Q: The target is a DUF2750 domain-containing protein from Gammaproteobacteria: MSVEIIGDREFITSVQGQDGVWVLMAGQSLYALPAEGGRALPVWSSAEKAEVFAENLNQRGLSPVFVPMSNFLGADWLGSSSLQIVDVLASPRYGQESLTYTADELRAKLKT

The starting antibody Fv, with its heavy (HC) and light (LC) chains each numbered sequentially, is: VH: EVQLLESGGGLVQPGGSLRLSCAASGFTFDDSGLSWVRQAPGKGLEWVSAIILVLGLEYYADSVKGRFTISRDNSKNTLYLQMNSLRAEDTAVYYCAKSDYNDAYWGQGTLVTVSS VL: DIQMTQSPSSLSASVGDRVTITCRASQSVKDTLNWYQQKPGKAPKLLIYAADDLQSGVPSRFSGSGSGTDFTLTISSLQPEDFATYYCQQLYDQESRTFGQGTKVEIK

Modelled complex:
Amino acid sequence: MSVEIIGDREFITSVQGQDGVWVLMAGQSLYALPAEGGRALPVWSSAEKAEVFAENLNQRGLSPVFVPMSNFLGADWLGSSSLQIVDVLASPRYGQESLTYTADELRAKLKT
Amino acid sequence: EVQLLESGGGLVQPGGSLRLSCAASGFTFDDSGLSWVRQAPGKGLEWVSAIILVLGLEYYADSVKGRFTISRDNSKNTLYLQMNSLRAEDTAVYYCAKSDYNDAYWGQGTLVTVSS
Amino acid sequence: DIQMTQSPSSLSASVGDRVTITCRASQSVKDTLNWYQQKPGKAPKLLIYAADDLQSGVPSRFSGSGSGTDFTLTISSLQPEDFATYYCQQLYDQESRTFGQGTKVEIK
Repeated sequence: MSVEIIGDREFITSVQGQDGVWVLMAGQSLYALPAEGGRALPVWSSAEKAEVFAENLNQRGLSPVFVPMSNFLGADWLGSSSLQIVDVLASPRYGQESLTYTADELRAKLKT
Repeated sequence: EVQLLESGGGLVQPGGSLRLSCAASGFTFDDSGLSWVRQAPGKGLEWVSAIILVLGLEYYADSVKGRFTISRDNSKNTLYLQMNSLRAEDTAVYYCAKSDYNDAYWGQGTLVTVSS
Repeated sequence: DIQMTQSPSSLSASVGDRVTITCRASQSVKDTLNWYQQKPGKAPKLLIYAADDLQSGVPSRFSGSGSGTDFTLTISSLQPEDFATYYCQQLYDQESRTFGQGTKVEIK
């Protein structure tokens, strides 16, 4: 029995079905978490999941933003050296381990 | 230090076009969100357009959709607003703005006058 | 679009008075609301972010409160330099980032 396989398929299917992902914005800046070697970008399969995550943070002034798949898979978001995104977290839940991808892994899984 | 400097305002006839520029410095341009906000003479602030540069997301107020286009040149750290099909009600001072979580930065504004 | 309605549109007060300005959103903006001060001929200045957090360098007589749809900016003891127009702005809906219509504060 593999819970990770089921969770991975559910996330991928959901974001493909809606043709995009949800992110959090702090003001006009993309919300990201510290990670070894850079930052981790959390993305969600729904605005509601992003909002539940944000409600558990000490940081306020967060809002969910939908990113169409064509924008999300565009090379510029992965190539920005100033963001230093090393991991993408799939629908993370506060205080729990998350499904994690590299940018290349997630792009490969999201291609139709 | 963050600086935003607008230019390109002027007098234009109704139906005309104008391109505004905002030269930015003091922050990493490619990772930013930037916006255009306008203020008609004697009136309040009106949000016009915004861009989240890293994601390529562009947003427009309903009053300008289809007529205005926000864009940028990352090599010049410059934001643009292309304004087409201008109307008298587009007359305003146009500000370039950057809103971080806990800070906000504004340029000095550039005046656009649309008049016959 | 989320409508932001400020009240009052103008007021006159004396130095030392407590001044209260309200902002109502047509739907919840959670706590994603800023307050700005604008003096004539100048660009706006951020006072309060995230509904109730005071921007660095802003005097402590300014405070913000509220969440959801109803927000308040308070000046506990009005000073002569507080003559200005005040605006709220919601940043929750990134597609409409609307401002209130403004409140002009005049010193008697």

A: Every structure and effect on binding here is predicted by computer, not measured.

Q: HC G56, in CDR-H2, hydrogen-bonds through its backbone to target N71. Is HC G56->A predicted to help or hurt?

A: It hurts badly. The antibody no longer has a reliable modelled position on the target. The loop may need a backbone shape that glycine adopts most easily.

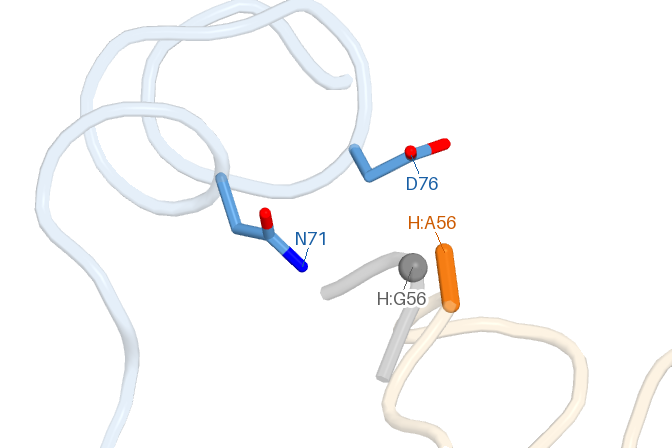
HC G56->A near target N71 and D76, with the old side chain in gray, the new in orange and target residues in blue. Here and below, any dashes link polar atoms that lie close in one sampled model; the text goes by what most predictions agree on, which may be fewer bonds.

Q: HC V54 rests against target W77 and L83. Is the HC V54->I variant an upgrade or a downgrade?

A: A predicted downgrade. Isoleucine only grazes target D76 and S82, and HC G33 loses its backbone bond to target Q28. The hydrophobic site probably lacks room for the extra carbon.

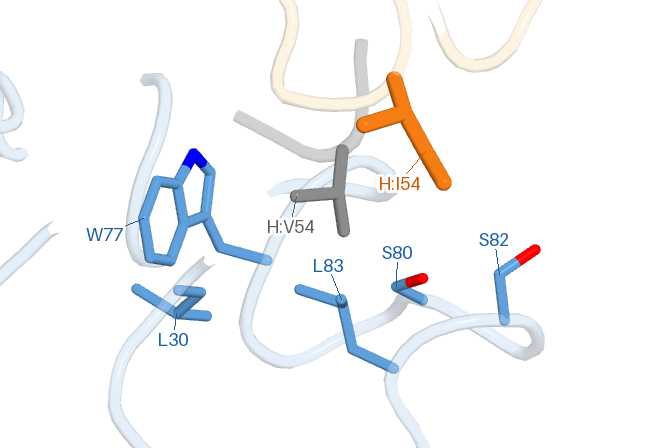
HC V54->I with target L30, W77, S80, S82 and L83.

Q: LC T32 touches target G61 and bonds to target L62's backbone, while LC R97 bonds to target Q28. Does HC G56->M with LC T32->I/R97->K improve binding?

A: No, predicted binding is far worse, and the antibody shifts. HC M56 keeps the bond to target N71, but LC I32 loses its hydrogen bond and LC K97 hardly reaches target Q28. No single substitution can be blamed.

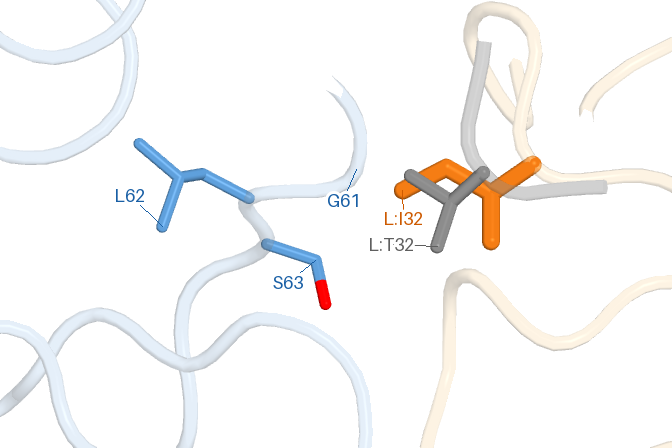
LC T32->I with target G61, L62 and S63.

Q: HC I52 lies against target M25. Does HC I52->R help or hurt?

A: It hurts greatly in the prediction, leaving no dependable binding arrangement. A long, charged side chain probably fits poorly against this nonpolar methionine.

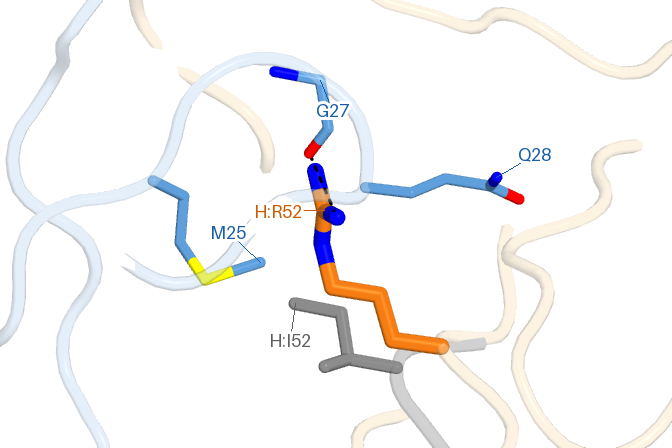
HC I52->R with target M25, G27 and Q28.

Q: LC D31, in CDR-L1, contacts target R60 and bonds to target G61's backbone. Is LC D31->Y an upgrade or a downgrade?

A: A predicted upgrade, and it becomes the template, the best design so far and the base for further substitutions. Tyrosine still contacts target R60, though the hydrogen bond goes, as does LC D53's salt bridge to that arginine. Aromatic rings lie well against arginine, which may outweigh those losses.

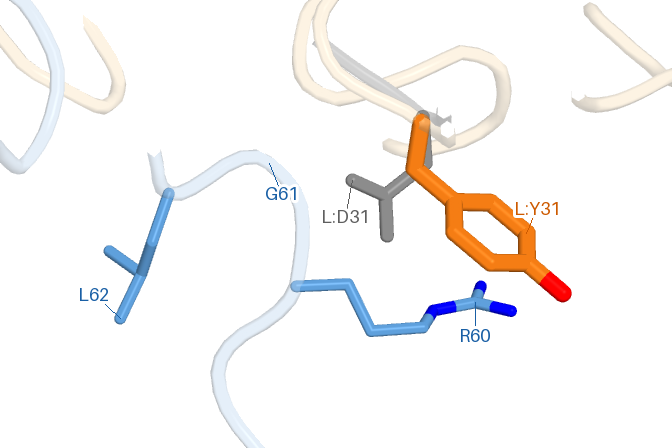
LC D31->Y with target R60, G61 and L62.

Q: LC Q94, in CDR-L3, bonds to target S63 and the G27 backbone, and touches target V65. Does LC Q94->H improve binding?

A: No, predicted binding stays about the same, so glutamine remains. Histidine keeps the target S63 and V65 contacts and trades the G27 bond for contact with M25, apparently an even exchange.

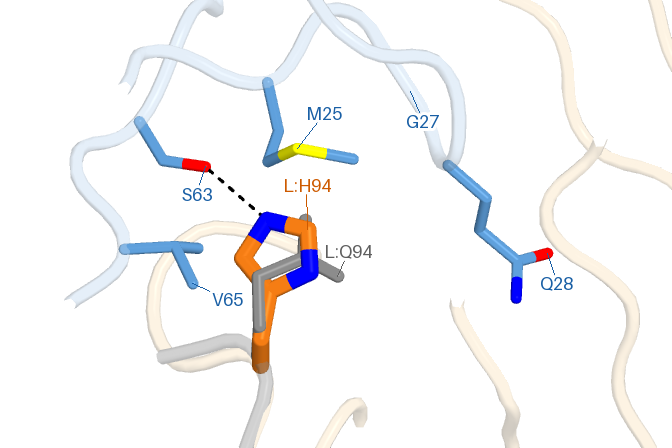
LC Q94->H with target M25, G27, Q28, S63 and V65.

Q: HC S99 bonds through its backbone to target Q28, LC K30 forms a salt bridge with target E55, and LC L91 brushes target S63. Does HC S99->D with LC K30->R/L91->T help or hurt?

A: It helps in the prediction, and all three enter the template. HC D99 adds contact with target G27, LC R30 keeps the bridge and reaches target E51, and LC T91's backbone bonds to target S63. HC L34 and S35 also gain bonds to target Q28. The richer polar network may explain the gain, but credit cannot be divided.

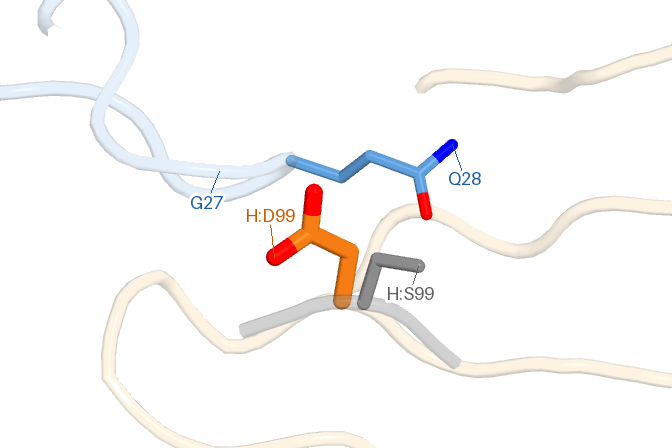
HC S99->D with target G27 and Q28.

Q: HC S32 skims target Q28. HC Y101 lies against target A26, Q59 and R60, bonding to the last one's backbone, and LC T91 bonds to target S63. Is HC S32->Y/Y101->P with LC T91->I an upgrade or a downgrade?

A: A large predicted downgrade, with no trustworthy placement. Proline could distort CDR-H3, or either larger residue could crowd the interface.

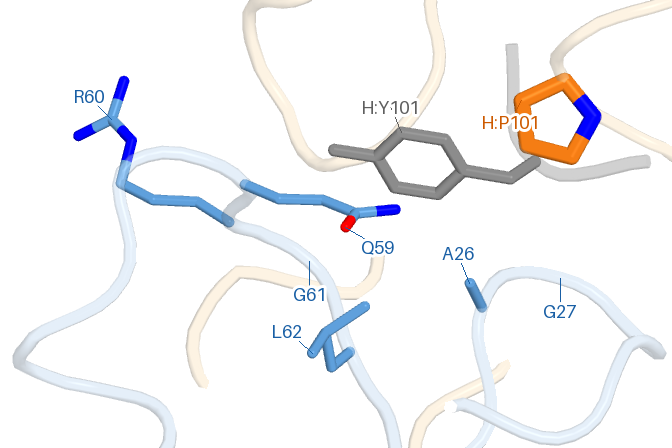
HC Y101->P, laid onto the template's pose, with target A26, G27, Q59, R60, G61 and L62.

Q: HC L57 leans on target N71. Does HC L57->A improve binding?

A: No, predicted binding is much worse. Alanine makes no consistent contact, HC I52 leaves target M25, and HC L55 leaves target V67. Leucine's bulk may keep CDR-H2 seated.

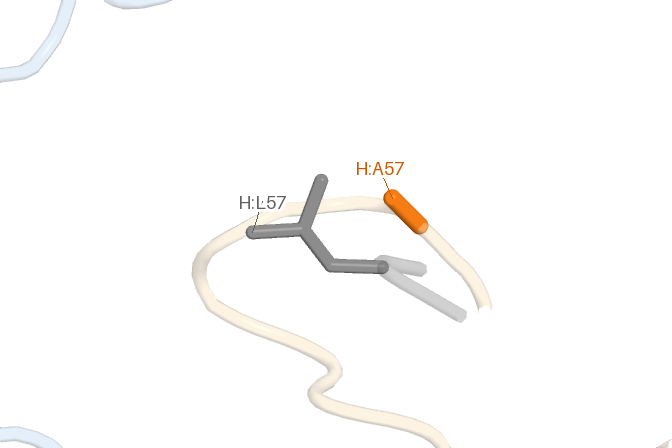
HC L57->A, with the template laid onto the new pose and no target residue close enough to draw.

Q: The backbones of HC G33 and L34 bond to target Q28, while LC Y92 bonds to target E51 and touches P64. Does HC G33->K/L34->R with LC Y92->E help or hurt?

A: It hurts severely, with no credible complex predicted. Long, charged side chains could disrupt the fit around target Q28, and glutamate could repel target E51, but these effects aren't separated.

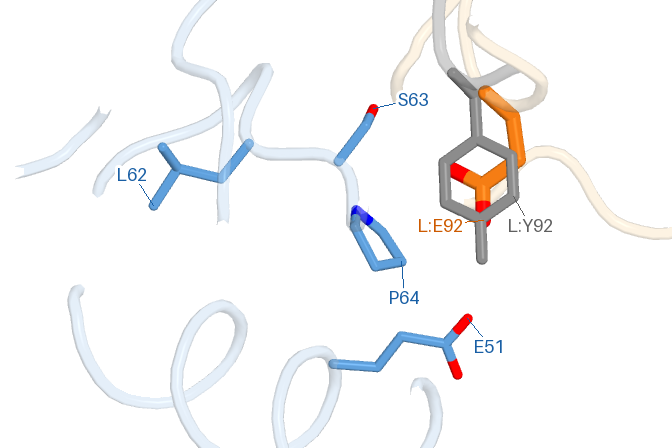
LC Y92->E with target E51, L62, S63 and P64.

Q: LC Y31 rests on target R60. Is LC Y31->F an upgrade or a downgrade?

A: Neither; it is predicted to be a sideways move, and tyrosine stays. Phenylalanine makes the same contact, suggesting that the ring matters more than the hydroxyl.

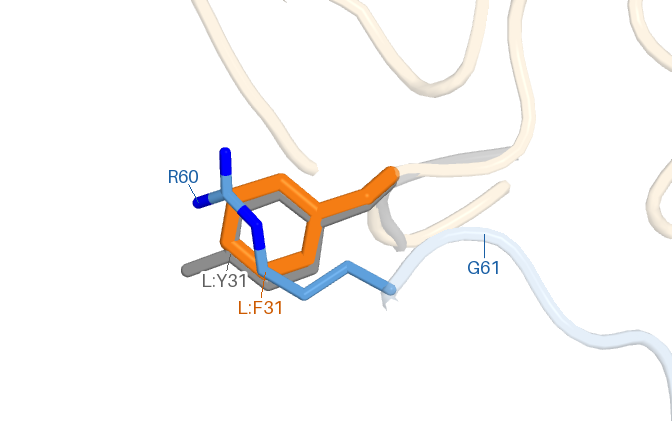
LC Y31->F with target R60 and G61.

Q: HC Y101 covers target A26, Q59 and R60, LC T32 bonds to target L62, and LC R97 touches target Q28. Does HC Y101->G with LC T32->A/R97->L improve binding?

A: No, predicted binding is roughly unchanged, and the template stands. HC G101 and LC L97 make only faint contact, and LC A32 loses the bond. New contacts, from HC D100 to target S29 and LC Y92 to target E51, may compensate. None of the three original side chains seems indispensable.

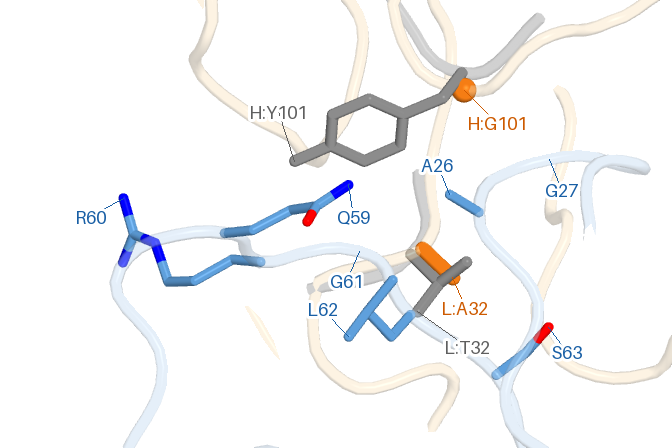
HC Y101->G and LC T32->A with target A26, G27, Q59, R60, G61, L62 and S63.

Q: HC G33, in CDR-H1, pairs backbone to backbone with target Q28. Does HC G33->L help or hurt?

A: It hurts in the prediction. Leucine meets target G27, the antibody shifts, and HC positions 33 to 35 lose their bonds to target Q28. A side chain here probably blocks the close approach.

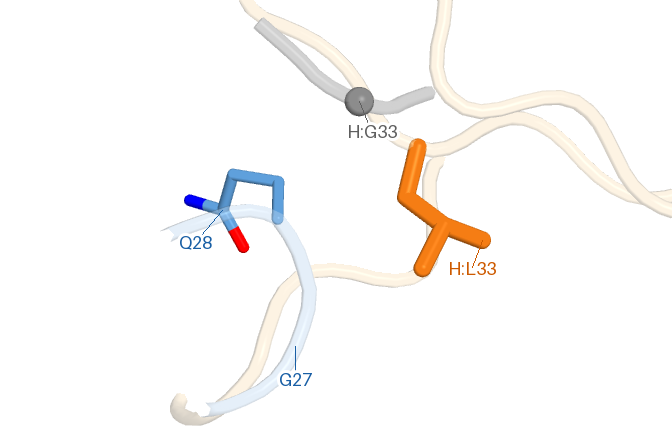
HC G33->L with target G27 and Q28.

Q: Besides that HC G33 pairing, LC R30 bridges to target E55 and LC Q94 bonds to target G27 and S63. Is HC G33->A with LC R30->I/Q94->T an upgrade or a downgrade?

A: A steep predicted downgrade, without a reliable docked position. Crowding at HC 33, lost charge at LC 30 and shorter reach at LC 94 could each contribute.

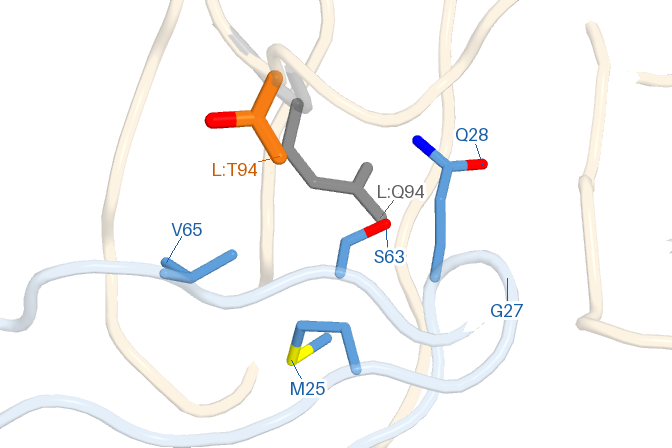
LC Q94->T, laid onto the template's pose, with target M25, G27, Q28, S63 and V65.

Q: LC D52, in CDR-L2, forms a salt bridge with target R60. Does LC D52->E improve binding?

A: No, predicted binding holds about level, so aspartate stays. Glutamate keeps the bridge, and the flexible arginine can probably accommodate either length.

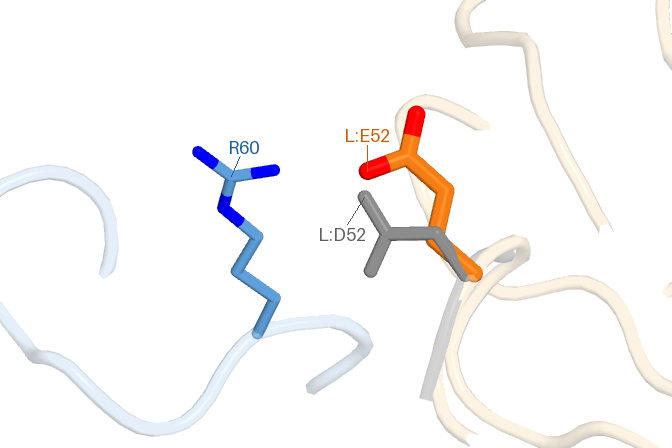
LC D52->E with target R60.

Q: HC A50 grazes target Q28, HC D100 grazes target A26 and S29, and LC D52 has that bridge. Does HC A50->I/D100->K with LC D52->T help or hurt?

A: It hurts considerably in the prediction. HC I50 presses on target Q28 and HC K100 remains marginal. The bridge disappears, along with bonds from LC T32 and Q94 to target L62 and S63. Lost charge pairing and crowding are both plausible causes.

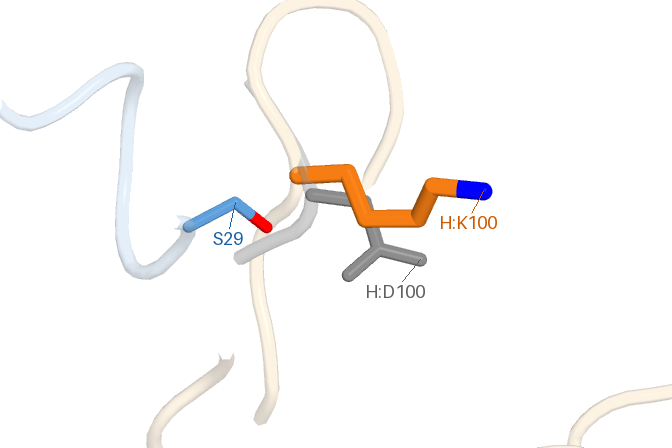
HC D100->K with target S29.

Q: HC D31 bonds to target S80 and S82 and touches L83. Is HC D31->M an upgrade or a downgrade?

A: A predicted downgrade. Methionine touches target S82 and L83 but loses the hydrogen bonds, so these serines seem to prefer a polar partner.

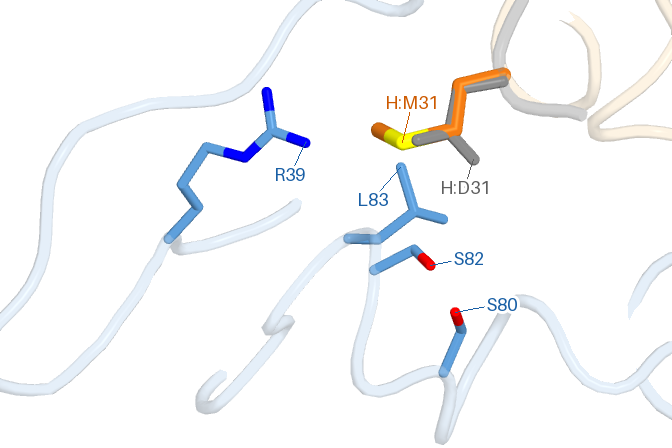
HC D31->M with target R39, S80, S82 and L83.

Q: Which design is best overall?

A: The one carrying HC S99->D with LC K30->R/D31->Y/L91->T, predicted to bind far better than the start, with a confidently modelled interface: VH: EVQLLESGGGLVQPGGSLRLSCAASGFTFDDSGLSWVRQAPGKGLEWVSAIILVLGLEYYADSVKGRFTISRDNSKNTLYLQMNSLRAEDTAVYYCAKDDYNDAYWGQGTLVTVSS VL: DIQMTQSPSSLSASVGDRVTITCRASQSVRYTLNWYQQKPGKAPKLLIYAADDLQSGVPSRFSGSGSGTDFTLTISSLQPEDFATYYCQQTYDQESRTFGQGTKVEIK

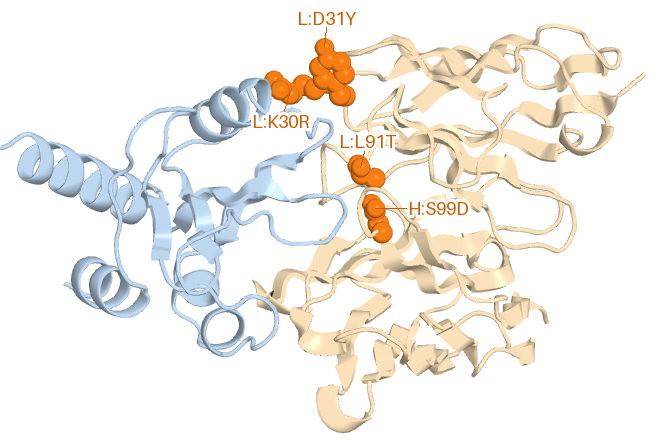
The final complex, with the target in pale blue, the binder in pale orange and side chains that differ from the start as orange spheres.

Q: What does this target want from a binder?

A: The predictions favor a close fit around target Q28, with hydrogen bonds from HC G33, L34, S35 and D99, and glycine leaving room at HC 33. Target M25, V67, W77 and L83 suit the aliphatic HC I52, V54 and L55, while HC G56 and L57 meet target N71. Target S80 and S82 favor a hydrogen-bond acceptor such as HC D31.

On the light chain, the predictions favor an aromatic ring at LC 31 and an acid at LC 52 for target R60, and a hydrogen-bonding side chain at LC 94 for target S63. LC R30 facing target E51 and E55, and LC T91 beside target S63, belong to the best design, though their benefit appears only as part of a group.

They argue against adding a side chain at HC 33 or 56, placing arginine at HC 52, enlarging HC V54, trimming HC L57 or making HC 31 nonpolar.